Researcher: The target is a DUF961 domain-containing protein from Flavonifractor, possibly just one domain of it: MPKIVGVVRTSFTAKDGTQISGRTFFTEEPVKPDQGIGQRTDRFFLSDAKLATLSFKPDLALGFEVQILYNRYGKVENLVLIDQLDSDLEVET

The starting antibody Fv, numbered sequentially along each chain, is: VH: EVQLQQSGPELVKPGASVKMSCKASGYTRDTFVMHWVKQKPGQGLEWIGFIIVGFGVTKYNEKFKGKATLTSDKSSSTAYMELSSLTSKDSAVYYCARNNVLLNGLLYWGQGTTLTVSS VL: DVLMTQTPLSLPVSLGDQASISCRSSQSFPESNVNKYLEWYLQKPGQSPKLLIYKASNRLSGVPDRFSGSGSGTDFTLKISRVEAEDLGVYYCFQSQFEPYTFGGGTKLEIK

Co-folded model of the target and the binder:
């Protein structure tokens, strides 16, 4: 599972001139032992509109493993935090 | 089960500084968000700020900038709060409280550290 | 700063009564967040606060079903259908939608 290791405020101008803002997430995850060594890194962007739909605050999720969900266009649609160590709570649904 | 153990009561003179601790134990991540909360005797709760233990990222209530300094030690799962230039207005019980990111709430609370600033 | 106004400040009840506690925000919570950052805490005398309700309406495991939370926008309510002795203490709402995070002023639930 990828782990969030950075969250950066990001803004840019889209091709149609629209100003877009959001967060860029940086992740790392161990390379499988039979494929190599070290950490695999990735990054992806979520717009402010997508961030508002998350169930958690992005800046407070540092160090959490995430499941990344993509839409049919290959863009990140949602993030699901994985909290295996704090889960003596009711999170069954 | 996560437990938060705070350092013992402090009796100090005006103008001094104090550093109190909050140690997380039990089922605990090595990275987590620790909040600090002030409660004057017989009064309500006031949010001071948080620190992300493991990354050292802090956020403060502007009211407490310059008064409170939050630090942490990842290896011991301990958060610290230092209060400077103490006055009688700083006399209170101070709580640490650990955020649960799935609930968006302060699920675990320390027992409180009582600070008395007396001339 | 977002002000969380709790009413009443003191709520005297008889055991078995229904109790209702209001928390009103000076700023409206966005519809997209759907109350994600509003909680209720109970502080019994001599104890630390304890989480009861998270995300405005969800009971924490172990909290009796006589507690219910509701509301959106600016107005949030905690109801206790039948007050028991263990329910006495001070109730706080807490918002973490807007910085700085703020508690309500508290509502003391006490016996008449």
């Amino acid at each position: 599972m990828p782990k969030i290791v950075g969250v950066v405020r990001t803004s840019f101008t889209a091709k149609d001139g629209t100003q877009i803002s959001g967060r860029t997430f940086f992740t790392e995850e161990p390379v499988k032992p039979d494929q190599g060594i070290g950490q695999r890194t990735d990054r992806f962007f979520l717009s402010d509109a997508k961030l508002a739909t998350l169930s958690f605050k992005p800046d407070l999720a540092l160090g959490f493993e995430v499941q990344i969900l993509y839409n049919r266009y290959g863009k990140v649609e949602n993030l699901v935090l994985i909290d295996q160590l704090d889960s003596d709570l009711e999170v069954e649904t | 089960e996560v437990q938060l153990q705070q350092s013992g009561p402090e009796l100090v003179k005006p103008g001094a500084s104090v550093k109190m601790s909050c140690k997380a134990s039990g089922y605990t991540r090595d990275t987590f968000v620790m909040h600090w909360v002030k409660q004057k005797p017989g009064q309500g709760l006031e949010w001071i700020g948080f620190i992300i233990v493991g990354f050292g990222v802090t956020k403060y209530n502007e009211k407490f900038k310059g008064k409170a300094t939050l630090t942490s030690d990842k290896s011991s799962s301990t958060a610290y709060m230092e209060l400077s230039s103490l006055t009688s207005k700083d006399s209170a019980v101070y709580y640490c409280a650990r955020n649960n990111v799935l609930l968006n709430g302060l699920l675990y609370w320390g027992q409180g550290t009582t600070l008395t600033v007396s001339s | 700063d977002v002000l969380m106004t709790q009413t009443p400040l003191s709520l005297p009840v008889s055991l078995g009564d229904q109790a209702s506690i209001s928390c009103r925000s000076s700023q409206s919570f966005p519809e997209s967040n759907v109350n994600k950052y509003l909680e209720w805490y109970l502080q019994k005398p001599g104890q630390s606060p304890k989480l009861l309700i998270y995300k405005a309406s969800n009971r924490l495991s172990g909290v009796p079903d006589r507690f219910s939370g509701s509301g959106s926008g600016t107005d949030f309510t905690l109801k206790i259908s039948r007050v028991e002795a263990e329910d006495l203490g001070v109730y706080y709402c807490f918002q973490s939608q807007f910085e700085p995070y703020t508690f309500g002023g508290g509502t003391k639930l006490e016996i008449k």

What is the site like?

Modeller: It is mostly loop, running from target Ala52 to Phe64 and from Leu81 into an acidic stretch that includes Asp83, Asp86 and Asp88. Every structure and binding effect here is computed, not measured. The starting design is our initial baseline.

Researcher: I'm tempted to drop VH tyrosine 27 to phenylalanine with VH asparagine 100 to glycine. Would I miss a better binder?

Modeller: No, predicted binding declines. In the baseline, Tyr27 in CDR-H1 grazes target Leu85 and Asp86, and Asn100 in CDR-H3 rests on target Leu89. The variant has no reliable pose, so contacts cannot explain the decline.

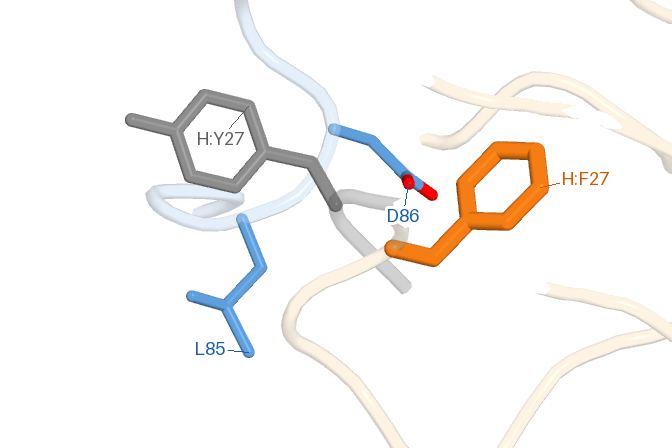
VH tyrosine 27 to phenylalanine is overlaid on the baseline pose near target Leu85 and Asp86, with the old side chain gray, the new orange and the target blue. In every panel, a dashed line is a polar contact in that particular model; the text counts only contacts that most of the models share.

Researcher: After VH phenylalanine 55 to tyrosine and VH leucine 102 to glycine, does it bind more or less avidly?

Modeller: Less avidly, the model suggests. Position 55 in CDR-H2 keeps target Leu62 and Gly63 but loses Val5, while position 102 in CDR-H3 stops packing against target Asp83. The pose shifts, breaking hydrogen bonds to the target backbone. A hydroxyl may suit that nonpolar patch poorly, or glycine may loosen the loop.

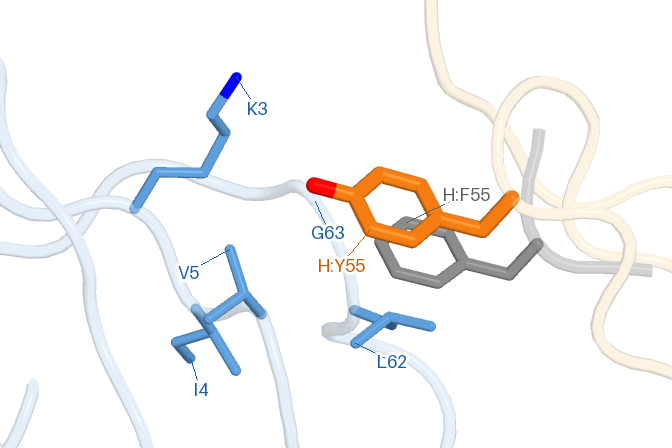
VH phenylalanine 55 to tyrosine is shown with target Val5, Leu62 and Gly63.

Researcher: Suppose VH tyrosine 27 to leucine and VL asparagine 33 to arginine were present. Would it be a poorer binder?

Modeller: No, it is predicted to be about as good. Tyr27 and CDR-L1 Asn33 only brush the target, and neither replacement holds a contact. VH Thr28 gains hydrogen bonds to the backbone of target Leu85 and Asp86, perhaps offsetting bonds lost elsewhere.

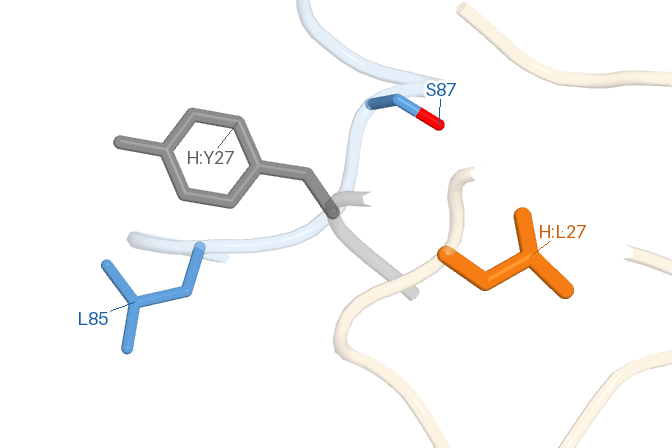
VH tyrosine 27 to leucine is shown with target Leu85 and Ser87.

Researcher: Is the variant with VH valine 57 to threonine and VH asparagine 99 to leucine worse than the baseline?

Modeller: No, the predictions are roughly equivalent. Position 57 in CDR-H2 skims target Leu62 either way. Leu99 in CDR-H3 turns a faint touch on target Leu60 into hydrophobic packing, but VH Val101 loses target Leu81. The baseline stays.

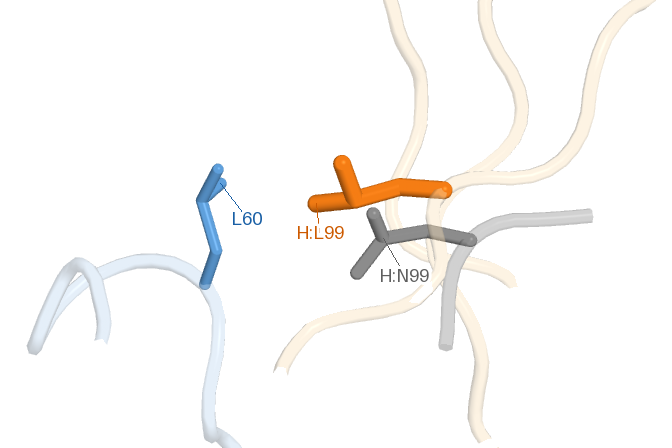
VH asparagine 99 to leucine is shown with target Leu60.

Researcher: Would VH valine 101 to glycine with VH leucine 107 to arginine be worth keeping?

Modeller: Not especially; computed binding barely changes. In CDR-H3, Gly101 gives up packing on target Phe64 and Leu81, and Arg107 loses a faint touch on Leu89. The pose shifts, possibly compensating: VH Leu103 reaches target Leu60, and VL Val34 meets target Ala52 and Thr53.

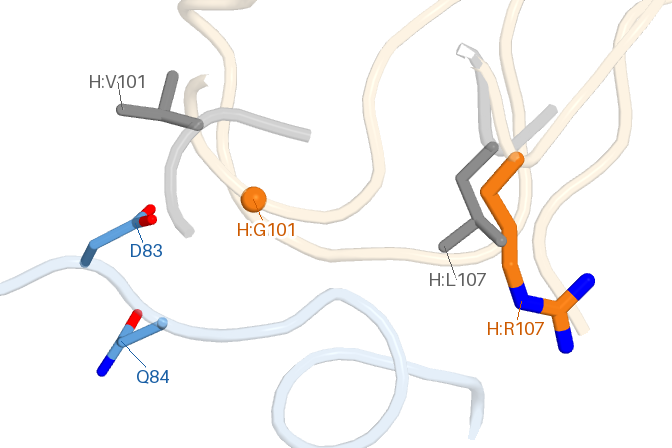
VH valine 101 to glycine and leucine 107 to arginine are shown near target Asp83 and Gln84, with the old binder overlaid on the new pose.

Researcher: Briefly: VH isoleucine 52 to glycine with VH asparagine 104 to tyrosine, and binding?

Modeller: The pair greatly impairs predicted binding. Baseline Ile52 in CDR-H2 covers target Leu60, and Asn104 in CDR-H3 hydrogen-bonds to the backbone of target Ser55. Glycine could leave a cavity and tyrosine could crowd the site, but no dependable pose emerges to check either idea.

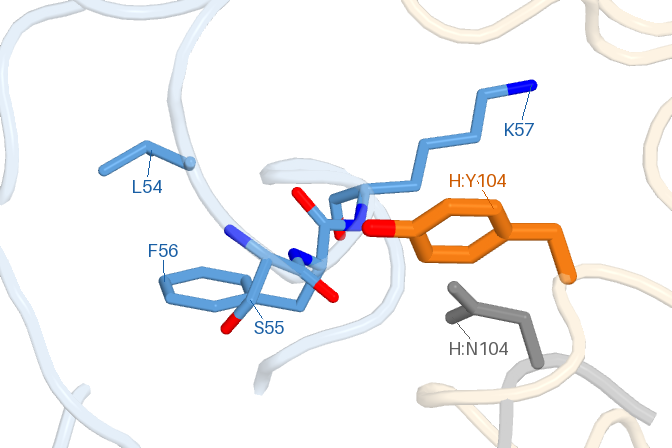
VH asparagine 104 to tyrosine is shown with target Leu54 through Lys57.

Researcher: If I drop VH arginine 29 to tryptophan with VL tyrosine 37 to glutamine, do I miss a better binder?

Modeller: No, binding is expected to decline. Arg29 in CDR-H1 hydrogen-bonds to the backbone of target Gly63 and lies against Phe64 and Leu85, while Tyr37 in CDR-L1 packs against target Lys57. The variant's pose is uncertain; losing either a positive charge near the aspartates or a ring beside the lysine could matter.

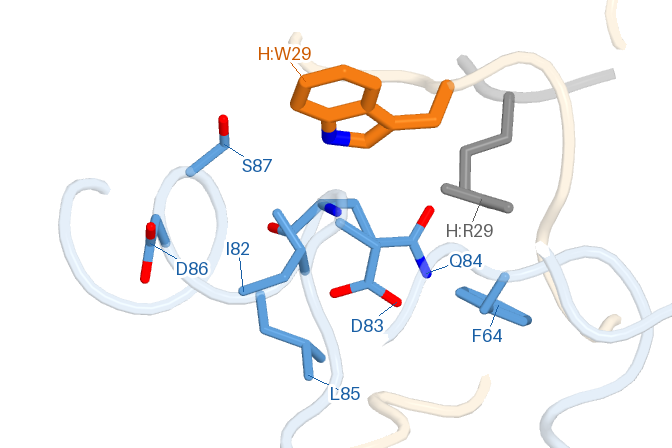
VH arginine 29 to tryptophan is shown with target Phe64 and Ile82 through Ser87.

Researcher: After VH threonine 31 to serine and VH leucine 102 to proline, is binding more or less avid?

Modeller: More avid, by prediction, so this becomes the baseline. Thr31 in CDR-H1 only grazes the target, whereas Ser31 hydrogen-bonds to the backbone of target Leu62. Leu102 rests on target Asp83, whereas Pro102 packs against Phe64 and Leu81. Proline may stiffen CDR-H3 against these nonpolar residues, but either mutation could be responsible.

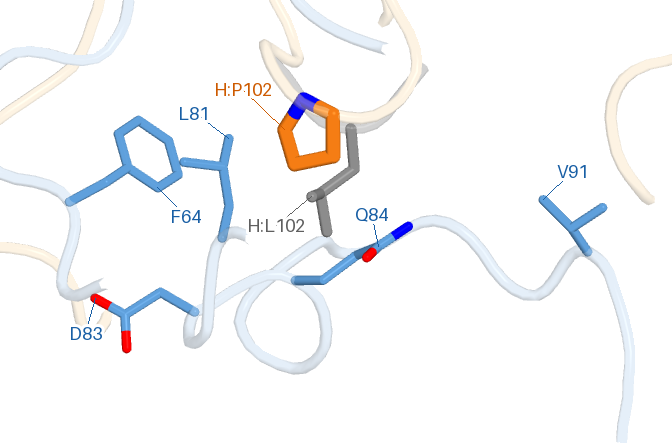
VH leucine 102 to proline is shown with target Phe64, Leu81 and Asp83.

Researcher: Suppose we add VH arginine 29 to isoleucine and VL serine 61 to asparagine. Is it a poorer binder?

Modeller: Yes, far poorer in the model, with no trustworthy pose. Baseline Arg29 now packs against target Phe64 and Asp86 and forms a salt bridge with Asp83, a bond isoleucine cannot make. Ser61 in CDR-L2 touches target Glu90. Both arginine replacements fare worse, which suggests it matters, though neither comes alone.

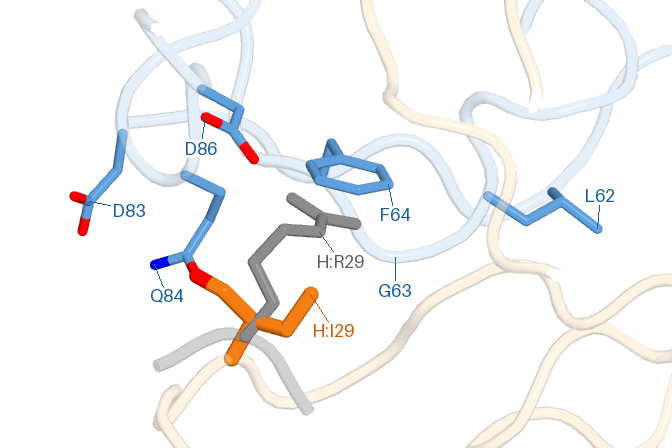
VH arginine 29 to isoleucine is shown with target Phe64, Asp83 and Asp86.

Researcher: Is the variant with VH valine 57 to threonine and VL valine 34 to lysine worse than the baseline?

Modeller: No, it is predicted to be better, and both mutations carry forward. Thr57 still only skims target Leu62. Val34 in CDR-L1 has no stable contact, but Lys34 packs against target Thr53 and bonds backbone to backbone with Ala52. VL Asn35 also gains a hydrogen bond to target Leu54's backbone. I infer that CDR-L1 sits better, with no sign that the charge is needed.

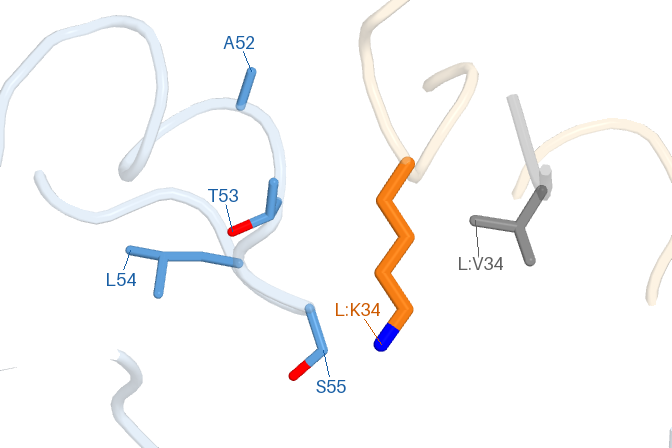
VL valine 34 to lysine is shown with target Ala52 through Ser55, with the old binder overlaid on the new pose.

Researcher: Would VH tyrosine 27 to leucine with VL serine 96 to isoleucine be worth adopting?

Modeller: No, predicted binding falls sharply. Position 27 loses only a slight touch on target Leu85. Ile96 in CDR-L3 keeps its backbone bond to target Lys57 but trades serine's side-chain hydrogen bond for packing, and VH Ser31 loses its bond too. Since Leu27 is tolerated in an earlier pairing, I suspect the nonpolar isoleucine beside a charged lysine.

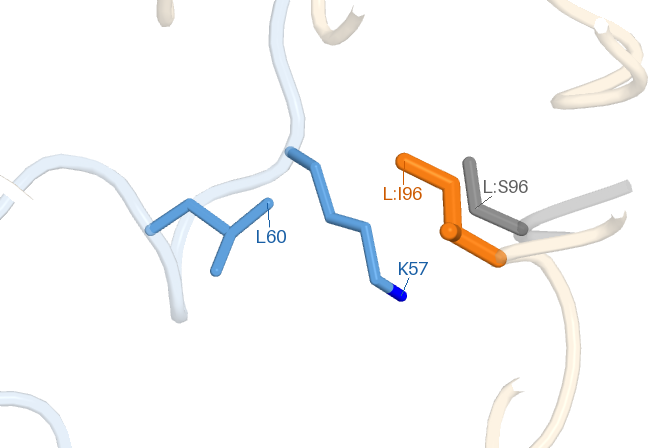
VL serine 96 to isoleucine is shown with target Lys57 and Leu60.

Researcher: Briefly: VH leucine 107 to aspartate with VL asparagine 35 to serine?

Modeller: Little predicted effect. Position 107 holds no contact either way. The shorter Ser35 in CDR-L1 loses the bond to target Leu54, and the pose shifts. VL Tyr37 gains target Phe56, perhaps balancing that loss and VH Arg98's broken salt bridge to target Asp86.

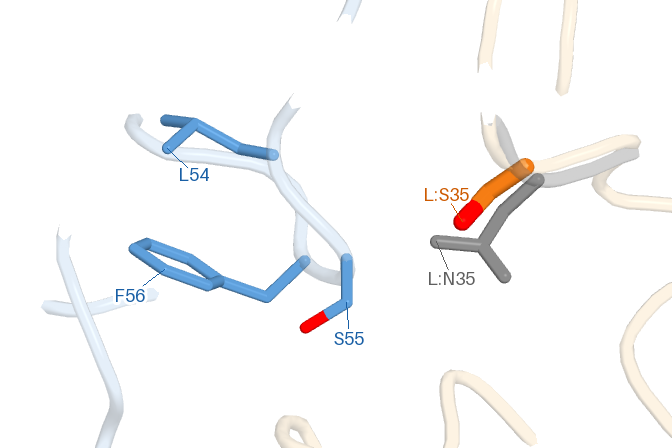
VL asparagine 35 to serine is shown with target Leu54, Ser55 and Phe56.

Researcher: Would dropping VH asparagine 104 to glycine with VL asparagine 35 to serine mean missing a better binder?

Modeller: No, modelled binding is about the same. Gly104 gives up packing on target Lys57, Ser35 again loses its Leu54 bond, and VL Tyr101 loses its bond to Lys57. VL Tyr37 may compensate by bonding to the backbone of target Phe56 and Lys57.

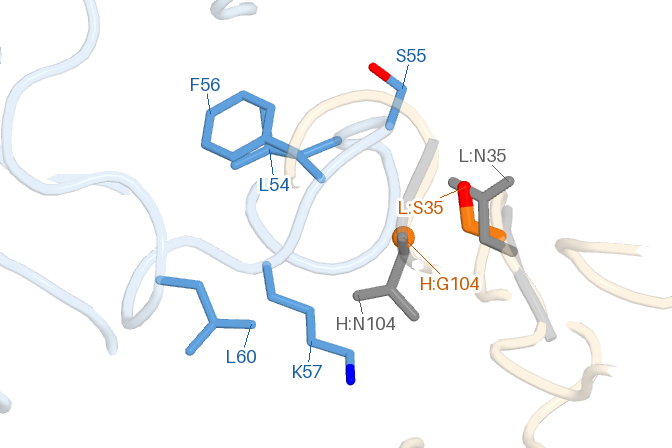
VL asparagine 35 to serine and VH asparagine 104 to glycine are shown with target Leu54 through Lys57 and Leu60.

Researcher: After VL asparagine 35 to serine and VL leucine 60 to phenylalanine, does it bind more or less avidly?

Modeller: Neither, by prediction. Position 60 in CDR-L2 makes no lasting contact with either side chain. Ser35 loses target Leu54 and VL Tyr37 gains target Phe56, apparently an even exchange.

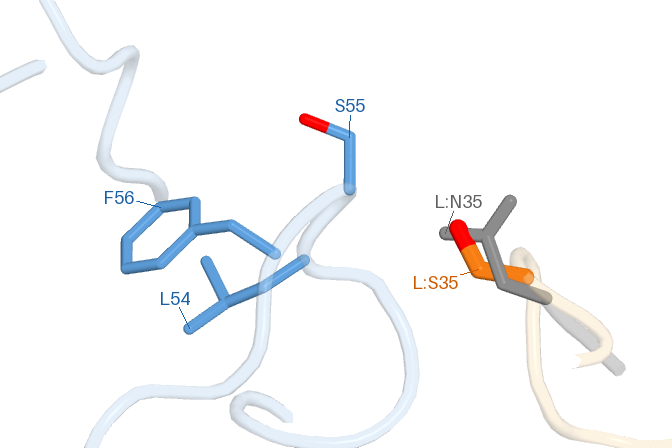
VL asparagine 35 to serine is shown beside target Leu54, Ser55 and Phe56.

Researcher: Suppose VH leucine 107 to aspartate and VL glutamate 99 to aspartate were present. Would it be a poorer binder?

Modeller: No, it is computed to be about as good. Position 107 stays disengaged. Shortening VL Glu99 in CDR-L3 withdraws its negative charge from target Asp59, but VH Arg29 loses its salt bridge to target Asp83, and these changes may cancel.

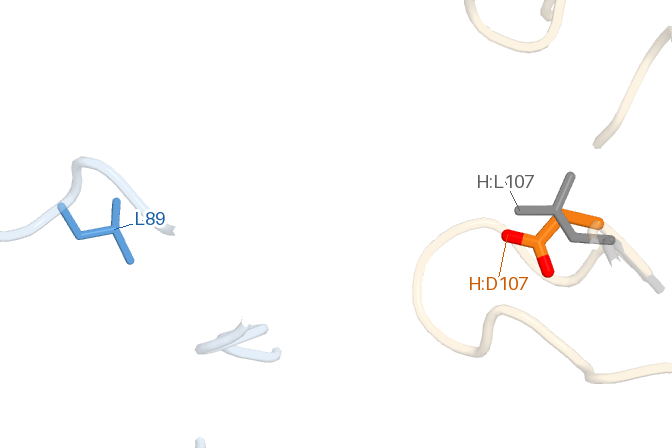
VH leucine 107 to aspartate is shown with target Leu89.

Researcher: Which design is best overall?

Modeller: The one carrying VH Ser31, Thr57 and Pro102 and VL Lys34. It is predicted to bind far better than the start, with moderate confidence in its interface: VH: EVQLQQSGPELVKPGASVKMSCKASGYTRDSFVMHWVKQKPGQGLEWIGFIIVGFGTTKYNEKFKGKATLTSDKSSSTAYMELSSLTSKDSAVYYCARNNVPLNGLLYWGQGTTLTVSS VL: DVLMTQTPLSLPVSLGDQASISCRSSQSFPESNKNKYLEWYLQKPGQSPKLLIYKASNRLSGVPDRFSGSGSGTDFTLKISRVEAEDLGVYYCFQSQFEPYTFGGGTKLEIK

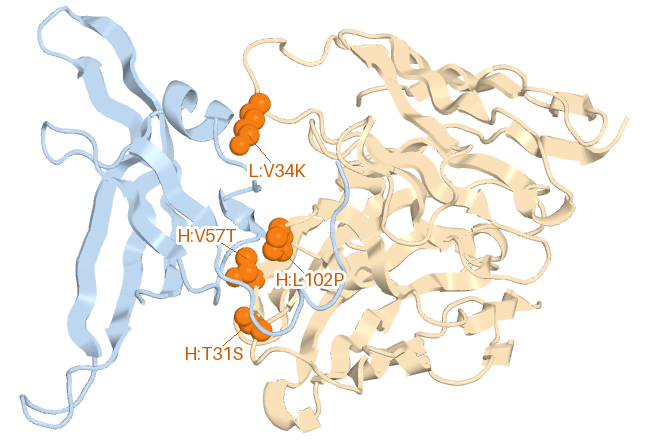
The final complex shows the target in pale blue, the binder in pale orange and the mutated side chains as orange spheres.

Researcher: What does this target want from a binder?

Modeller: The predictions favor nonpolar side chains over target Leu60, Leu62 and Phe64, supplied by VH Val33, Phe50, Ile52, Phe55, Val101 and Pro102. They favor VH Arg29 beside the acidic loop, though no single salt bridge there looks indispensable. Target Lys57 seems to suit a small polar residue at VL 96 and a ring at VL 37. Exposed target backbone offers hydrogen bonds to VH Ser31 and VL Lys34.

VH 107 and VL 35 and 60 appear tolerant. Because every mutation comes paired, the cautions are inferences: avoid nonpolar replacements at VH 29 or VL 96, and avoid the combinations of VH Gly52 with Tyr104, Tyr55 with Gly102, and Phe27 with Gly100.